# Nanobody design review: a Haloferax sulfurifontis cupin

Target, a cupin type-2 domain-containing protein (possibly one domain of it): MVEHAALADLPPVMHASVFETDRPKTVRLRLEAGDEVPAHSHPGFDIVFHVVDGRMELTLDGETHEVAAGELMRFGGDRDISPRAPVDCSAVLVFAPTADD

Starting nanobody (VHH): QVQLVESGGGLVQAGGSLRLSCTASGRTFLISVMAWFRQAPGKERDRVSAISYTGRNIWYHDSVKGRFTISRDNAKNTVYLQMNSLKPEDTAVYYCAATTWPDVDDEDLYGYWGQGTQVTVSS

The predicted pose of the binder on its target:
Amino acid sequence: MVEHAALADLPPVMHASVFETDRPKTVRLRLEAGDEVPAHSHPGFDIVFHVVDGRMELTLDGETHEVAAGELMRFGGDRDISPRAPVDCSAVLVFAPTADD
Amino acid sequence: QVQLVESGGGLVQAGGSLRLSCTASGRTFLISVMAWFRQAPGKERDRVSAISYTGRNIWYHDSVKGRFTISRDNAKNTVYLQMNSLKPEDTAVYYCAATTWPDVDDEDLYGYWGQGTQVTVSS
């Protein structure tokens, strides 16, 4: 089945599901300036983190990365993950199940 | 930054019905999934039901399927739990909870909680 979504049509919430399918799970994260998502993890997934508007400061296991609009990062979900918004910003996150190794 | 306030609890005879409500206020942008949990005395708190922002994804604990119905009204920032065919084992404090995350299957990320409302089902 093919799904098509426009980010502008998503619910007015911090985390919105982009598609109905969870294979892959795809989430739009939206933050207002000064917001921080508390440290959390997603074991069993690798994450593609694509900033689409503004910029985010993404802290992974205590190490902070600035990710600007148009930039992507990929990292393991078993880390402590904490995005922070120095300005209003948004990102699309794709959650890929990790291989059994 | 988010307040959740439950109402609608009370005492009811077995076989009866109650409708719980939970209204969110504050930064409701932070609320995606809303859920009901319950805790009977001496028991761990268990998730009863959860509903996604759009209402398209709903989860029920097996012990309440077919008897309880969750719904939400986003214009009022309110979630409801219609409880039918109540049994004495449904007696508990019922808590409204919310998460910023959109997945109804993830039961570990609830960061916002109400004060709880008592439901007592007598024989």
């Amino acid at each position: 089945m093919v799904e098509h979504a426009a980010l502008a049509d998503l619910p007015p919430v911090m985390h919105a599901s982009v598609f109905e399918t969870d294979r892959p799970k795809t989430v739009r994260l939206r933050l207002e300036a000064g917001d921080e998502v508390p440290a959390h993890s997603h074991p069993g997934f690798d994450i593609v983190f694509h900033v689409v508007d503004g910029r985010m400061e993404l802290t992974l296991d205590g190490e902070t990365h600035e990710v600007a609009a148009g930039e992507l990062m990929r990292f393991g979900g078993d880390r402590d993950i904490s995005p922070r918004a120095p300005v209003d910003c948004s990102a699309v996150l794709v959650f890929a199940p990790t291989a059994d190794d | 930054q988010v307040q959740l306030v439950e109402s609608g609890g009370g005492l009811v005879q077995a076989g009866g019905s109650l409708r719980l409500s939970c209204t969110a206020s504050g930064r409701t942008f932070l609320i995606s999934v809303m859920a009901w949990f319950r805790q009977a005395p001496g028991k761990e708190r268990d998730r009863v039901s959860a509903i996604s922002y759009t209402g398209r994804n709903i989860w029920y604990h097996d012990s309440v399927k077919g008897r309880f119905t969750i719904s939400r009204d986003n214009a009022k920032n309110t979630v409801y739990l219609q409880m039918n065919s109540l049994k004495p084992e449904d007696t508990a404090v019922y808590y409204c909870a919310a998460t910023t995350w959109p997945d109804v299957d993830d039961e570990d990320l609830y960061g916002y909680w109400g004060q709880g409302t008592q439901v007592t089902v007598s024989s």

Residues were numbered sequentially along each chain, not by an antibody scheme. All structures and changes in binding came from computation, not experiment.

## The site

In the binder's CDR1, Phe29 lay against target Val13, Met14 and Arg30 and shared a backbone hydrogen bond with Met14. Leu30 also met Met14, while Arg27 formed salt bridges with target Glu32 and Asp35. In CDR2, Tyr53 covered target Pro11, Pro12 and Val13, and Arg56 paired with target Glu20.

In CDR3, Thr100 hydrogen-bonded to target His15, Trp101 rested on target His15, His40 and His42, and Pro102 covered the target strand from His15 to Ser17. Asp103 paired with target Lys25.

## Target residues 11 to 17 and the acidic loop

Tyr53Trp with Pro102Lys, compared with the starting baseline, produced much looser predicted binding. No reliable complex emerged. A long, charged lysine may have fitted poorly where compact proline met the target strand, but the mutations were not separated.

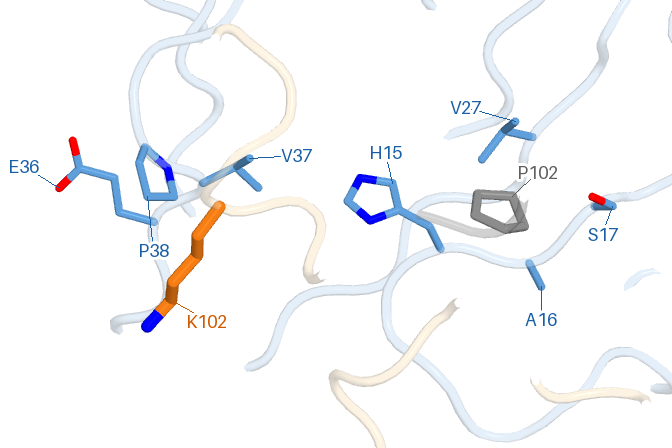
Pro102Lys is overlaid on the earlier pose near target His15, Ala16 and Ser17, with the old side chain gray, the new orange and target residues blue. Here and below, any dashes link polar atoms that lie close in one sampled model; a bond that most other predictions lack is treated as absent in the text.

In the Phe29Tyr, Leu30Met mutant, the binder's predicted hold was stronger. Tyr29 kept the backbone bond and added hydrogen bonds to target Asp35 and the Glu32 backbone, plausibly through its new hydroxyl. Met30 reached target Asp35 as well as Met14. Either could have helped, and both entered the baseline.

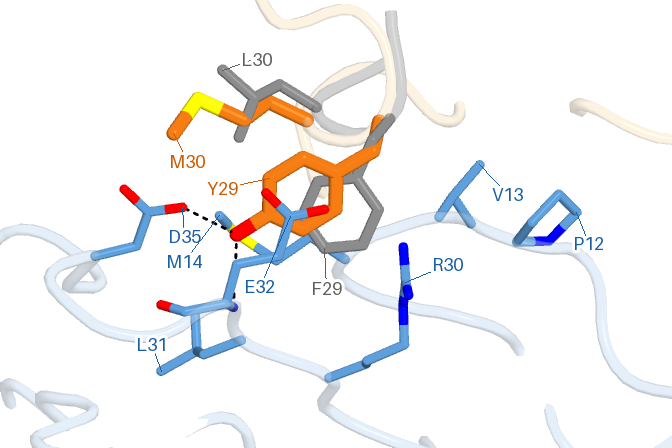
Phe29Tyr and Leu30Met are shown with target Met14, Arg30, Glu32 and Asp35.

With Arg56Gly and Trp101Gln, the binder was predicted to bind more loosely. Arg56 by then only grazed target Glu20, so losing the broad indole against three target histidines seemed the likelier cause. Gln101 scarcely reached them, and a Thr100 hydrogen bond to target His15 also disappeared.

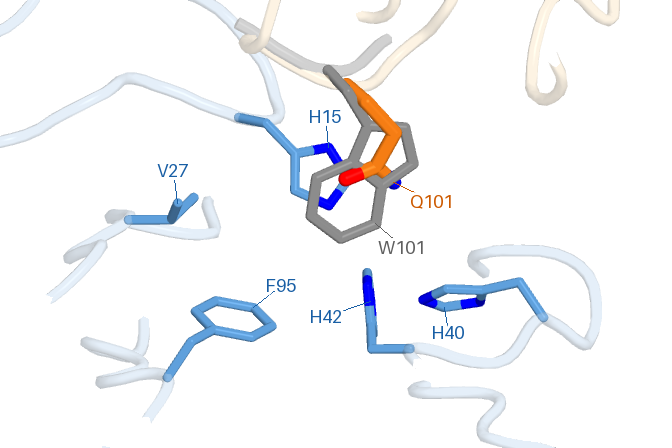
Trp101Gln is shown with target His15, His40 and His42.

Tyr29His with Thr54Ser gave far looser predicted binding than the baseline. The binder could not be placed reliably. Thr54 had only brushed target Pro11, so suspicion fell on the loss of tyrosine's packing and hydrogen bonds.

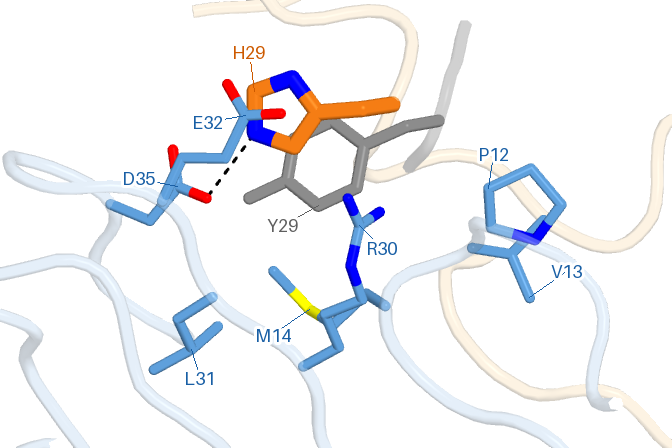
Tyr29His appears beside target Met14, Glu32 and Asp35.

In the Tyr53Glu, Arg56Lys mutant, the modelled hold was much weaker. Glu53 lost target Pro12, while Lys56 remained marginal at target Glu20. A carboxylate probably suited the nonpolar proline and valine patch poorly, and a new hydrogen bond from binder Ser32 to the target His15 backbone did not compensate.

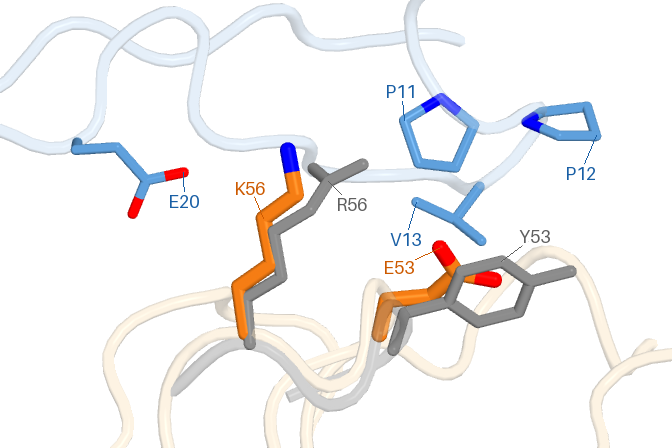
Tyr53Glu and Arg56Lys are shown with target Pro11, Pro12, Val13 and Glu20.

With Arg27Lys and Asn57Pro, the binder was expected to bind about as before. Lys27 kept the salt bridge to target Asp35 but not Glu32, suggesting that one could suffice, although binder Tyr53 and Pro102 also shifted their contacts. Pro57 gave up only a faint touch on target Glu20. Neither mutation was kept.

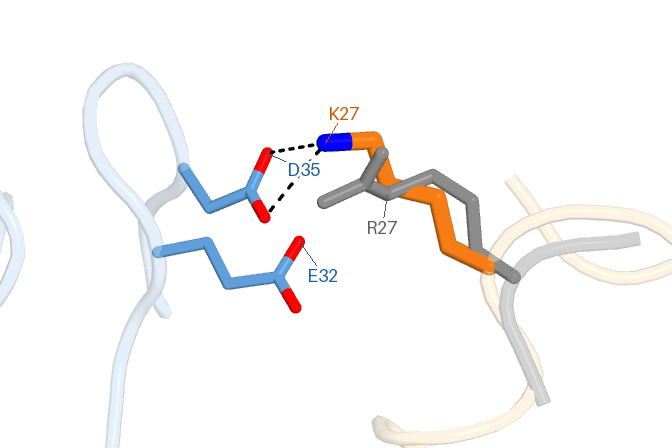
Arg27Lys is shown with target Glu32 and Asp35.

Tyr29Lys with Met30Gln produced far looser computed binding than the baseline. There was no dependable pose to inspect. Both original residues had leaned on target Met14, whose nonpolar side chain probably favored them over flexible polar replacements.

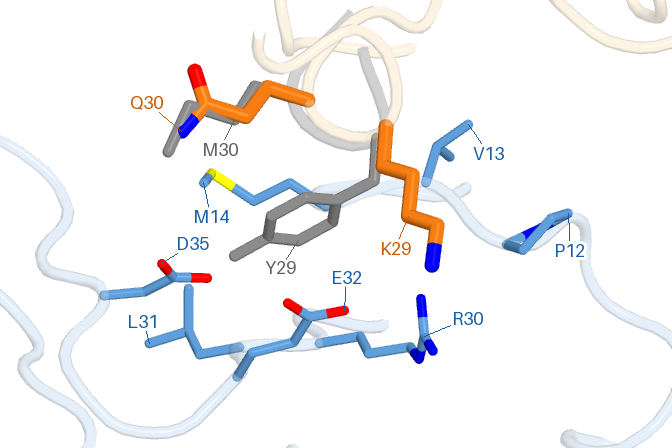
Tyr29Lys and Met30Gln appear near target Met14, Glu32 and Asp35.

In the Tyr29Phe, Ile31Arg mutant, the predicted hold was much weaker. No convincing complex formed. Phenylalanine lacked the hydroxyl but had been accommodated in the starting design, which cast suspicion on the bulky, charged Arg31 near target Val13.

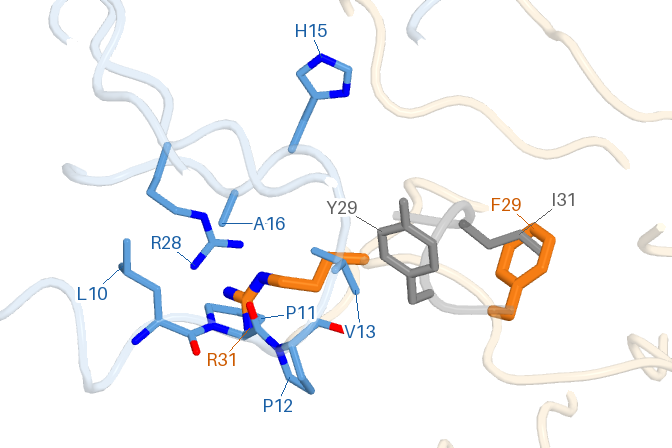
Tyr29Phe and Ile31Arg are overlaid on the earlier pose near target Pro12, Val13 and Arg28.

With Arg27Trp and Met30Tyr, the binder was predicted to bind far more loosely. Its placement became uncertain. Tryptophan could not replace the salt bridges to target Glu32 and Asp35, and two new rings may have crowded CDR1.

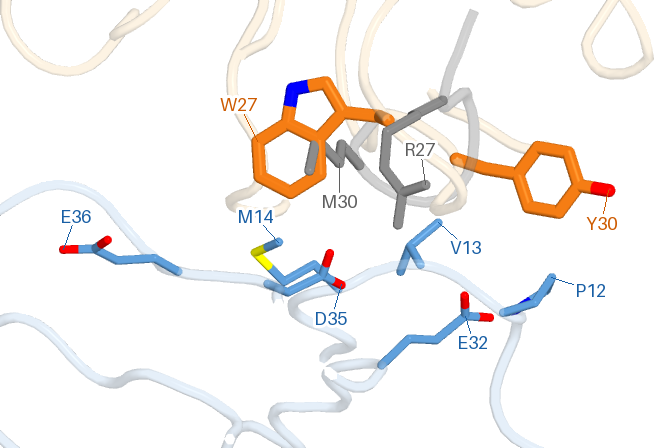
Arg27Trp and Met30Tyr are shown with target Met14, Glu32 and Asp35.

Ser32Lys with Tyr53Leu gave much looser modelled binding than the baseline. Without a trustworthy pose, the cause stayed open. Lysine may have been too large for serine's place beside target Val13 and His15, or leucine a poor substitute for a flat ring against the prolines.

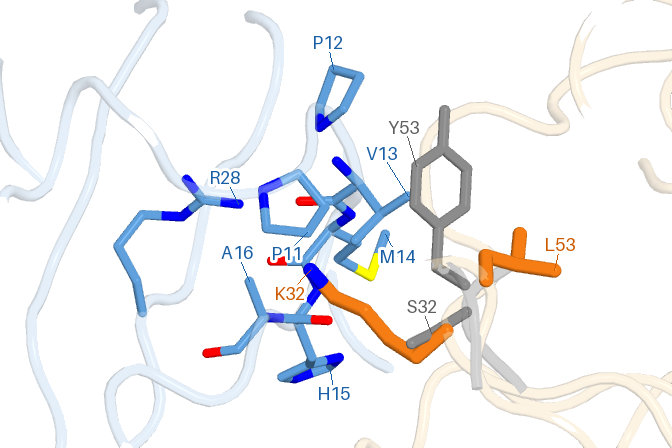
Ser32Lys and Tyr53Leu are overlaid on the earlier pose along target Pro11 to Ala16.

## Around target Pro11, Met14 and His15

In the Thr54Leu, Pro102Ala mutant, the computed hold was weaker. Leu54 gained packing on target Pro11, but Ala102 lost target Ala16 and Ser17. Binder Thr100 lost a hydrogen bond to target His15 while Ser32 gained one, and Trp101 traded target His42 for Val37. Proline's rigidity may have kept CDR3 aligned.

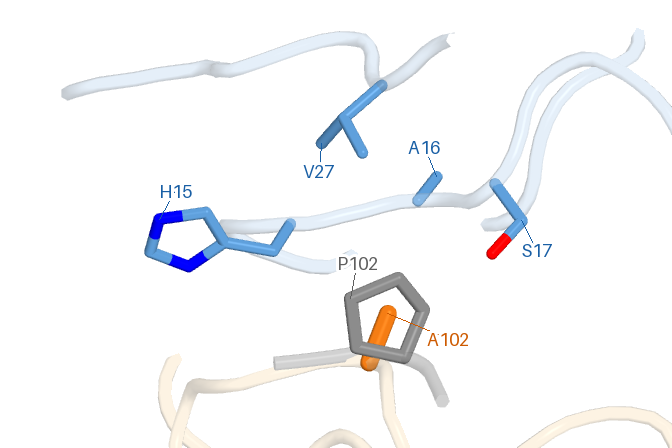
Pro102Ala is shown with target His15, Ala16 and Ser17.

With Asn57Lys and Thr100Ser, the binder was predicted to bind more tightly. Lys57 hydrogen-bonded to the backbone of target Glu20, a residue asparagine had hardly reached. Ser100 preserved threonine's contacts with target Met14 and His15. Lysine's reach offered a plausible, unproven explanation, and both mutations joined the baseline.

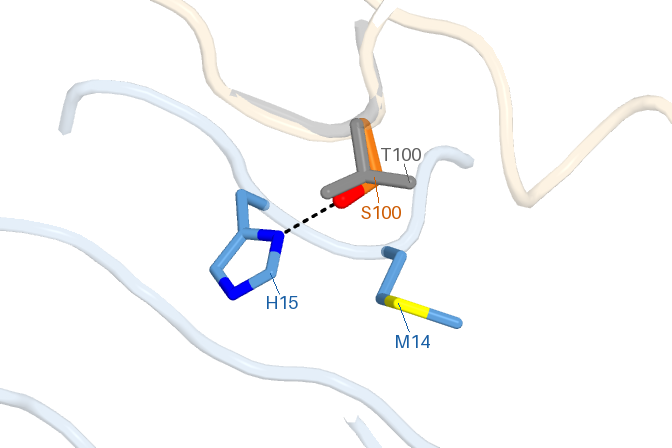
Thr100Ser is shown with target Met14 and His15.

Met30Arg with Tyr53Trp produced tighter predicted binding than that baseline. Binder Arg30 still lay against target Met14 and added a salt bridge to target Asp35, while Trp53 covered the same residues as tyrosine. Both were carried forward. Tryptophan's acceptance here suggested that Pro102Lys had caused the first mutant's decline, though the backgrounds differed.

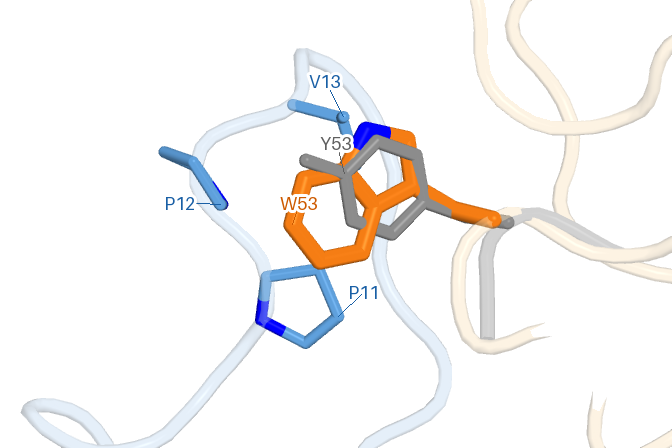
Tyr53Trp is shown with target Pro11, Pro12 and Val13.

## CDR1 and the interface rim

In the Tyr29Leu, Arg56Ser mutant, the modelled hold was much weaker. Leu29 retained the backbone bond and met target Pro12, but lost tyrosine's broad packing and its hydrogen bonds to target Glu32 and Asp35. Binder Ser100 and Pro102 also lost some packing. Arg56 had been marginal, so its replacement probably mattered less.

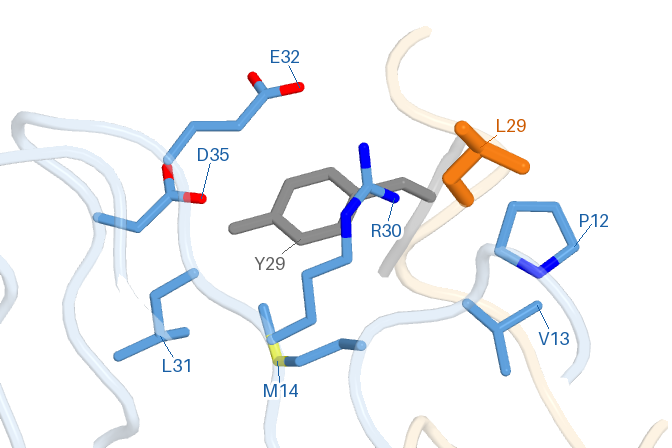
Tyr29Leu appears among target Pro12, Met14, Glu32 and Asp35.

With Arg27Gln and Tyr29His, the binder was expected to bind more loosely. Neutral Gln27 lost the salt bridge to target Asp35. His29 still hydrogen-bonded to target Met14 and Asp35 but packed only against Glu32, suggesting that on this baseline a smaller polar ring could partly replace tyrosine.

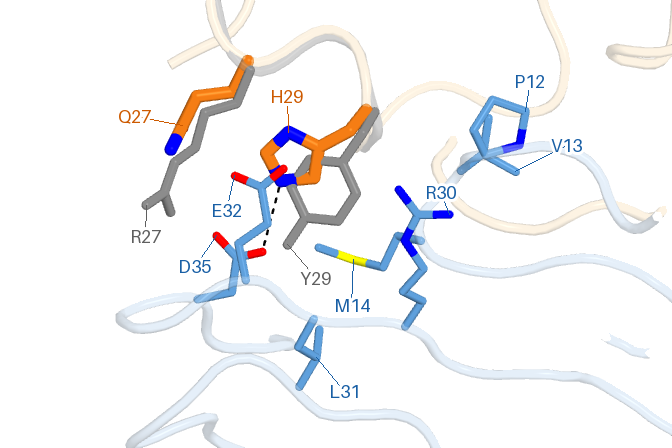
Arg27Gln and Tyr29His are shown with target Met14, Glu32 and Asp35.

Tyr29Thr with Arg56Tyr gave far looser predicted binding than the baseline. Thr29 retained only the backbone bond to target Met14, and Tyr56 found no lasting contact. Threonine was presumably too short to reach the acidic loop.

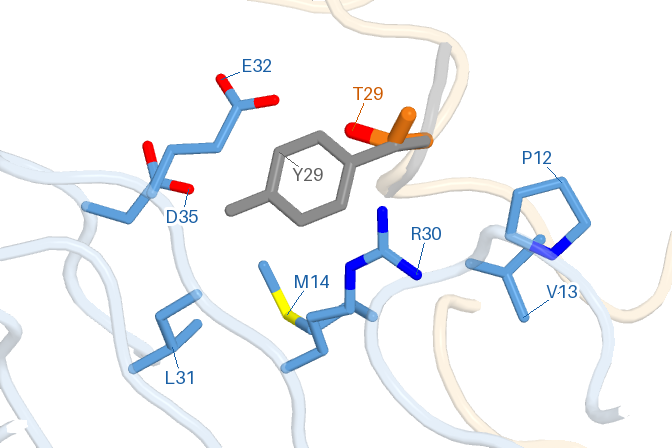
Tyr29Thr is shown with target Met14, Arg30, Glu32 and Asp35.

In the Val104Ile, Asp106Leu mutant, the computed hold was essentially unchanged. Neither CDR3 position engaged the target steadily, before or after. Binder Asp103 regained its salt bridge to target Lys25 without evident benefit, and the baseline stood.

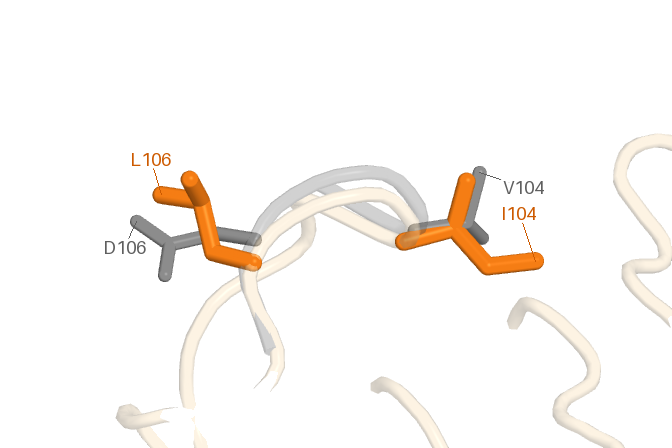
Val104Ile and Asp106Leu are shown with no target residue close enough to draw.

With Arg27Gly and Ile31Arg, the binder was predicted to bind far more loosely. No reliable pose remained. Glycine removed a charge partner for target Asp35, and arginine may again have been unwelcome beside target Val13, though Ile31Arg was never tested alone.

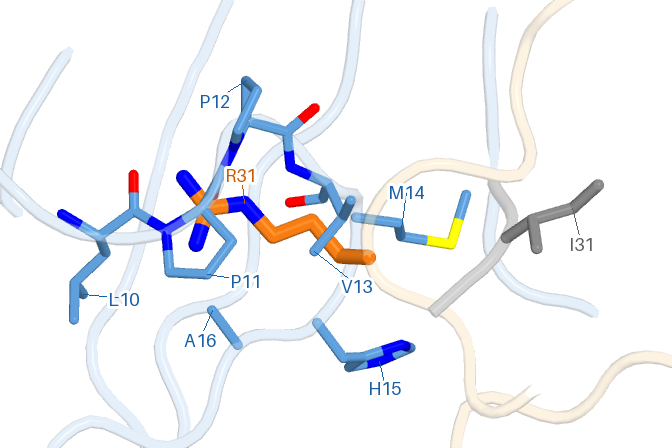
Ile31Arg is overlaid on the earlier pose along target Leu10 to Ala16.

## The whole interface

The best design combined Phe29Tyr, Leu30Arg (by way of methionine), Tyr53Trp, Asn57Lys and Thr100Ser. It was predicted to bind far more tightly than the start, through a confidently modelled interface.

Final nanobody: QVQLVESGGGLVQAGGSLRLSCTASGRTYRISVMAWFRQAPGKERDRVSAISWTGRKIWYHDSVKGRFTISRDNAKNTVYLQMNSLKPEDTAVYYCAATSWPDVDDEDLYGYWGQGTQVTVSS

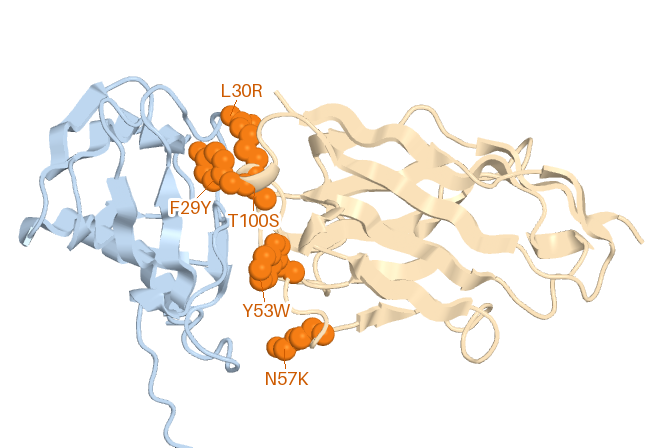
The final complex shows the target in pale blue, the binder in pale orange and side chains changed from the start as orange spheres.

In CDR1, the predictions favored tyrosine at binder position 29, its ring spanning target Val13, Met14 and Arg30 to Glu32, with hydrogen bonds into the acidic loop. Every mutant that replaced it fared worse, although each carried a second mutation. They also favored positive side chains at binder positions 27 and 30, facing target Asp35.

In CDR2, the preference was for an aromatic ring at 53 over the target's prolines, with Lys57 finally forming a salt bridge to target Glu20. In CDR3, it was for a small hydroxyl residue at 100 beside target His15, tryptophan at 101 against the histidines, and proline at 102 on the strand. Binder positions 104 and 106 appeared tolerant.

The predictions argued against shrinking the binder's side chains at 29, 101 or 102, removing the positive charge at 27, or introducing charge at 31, 32, 53 or 102, with the caution that all of this rested on paired mutations.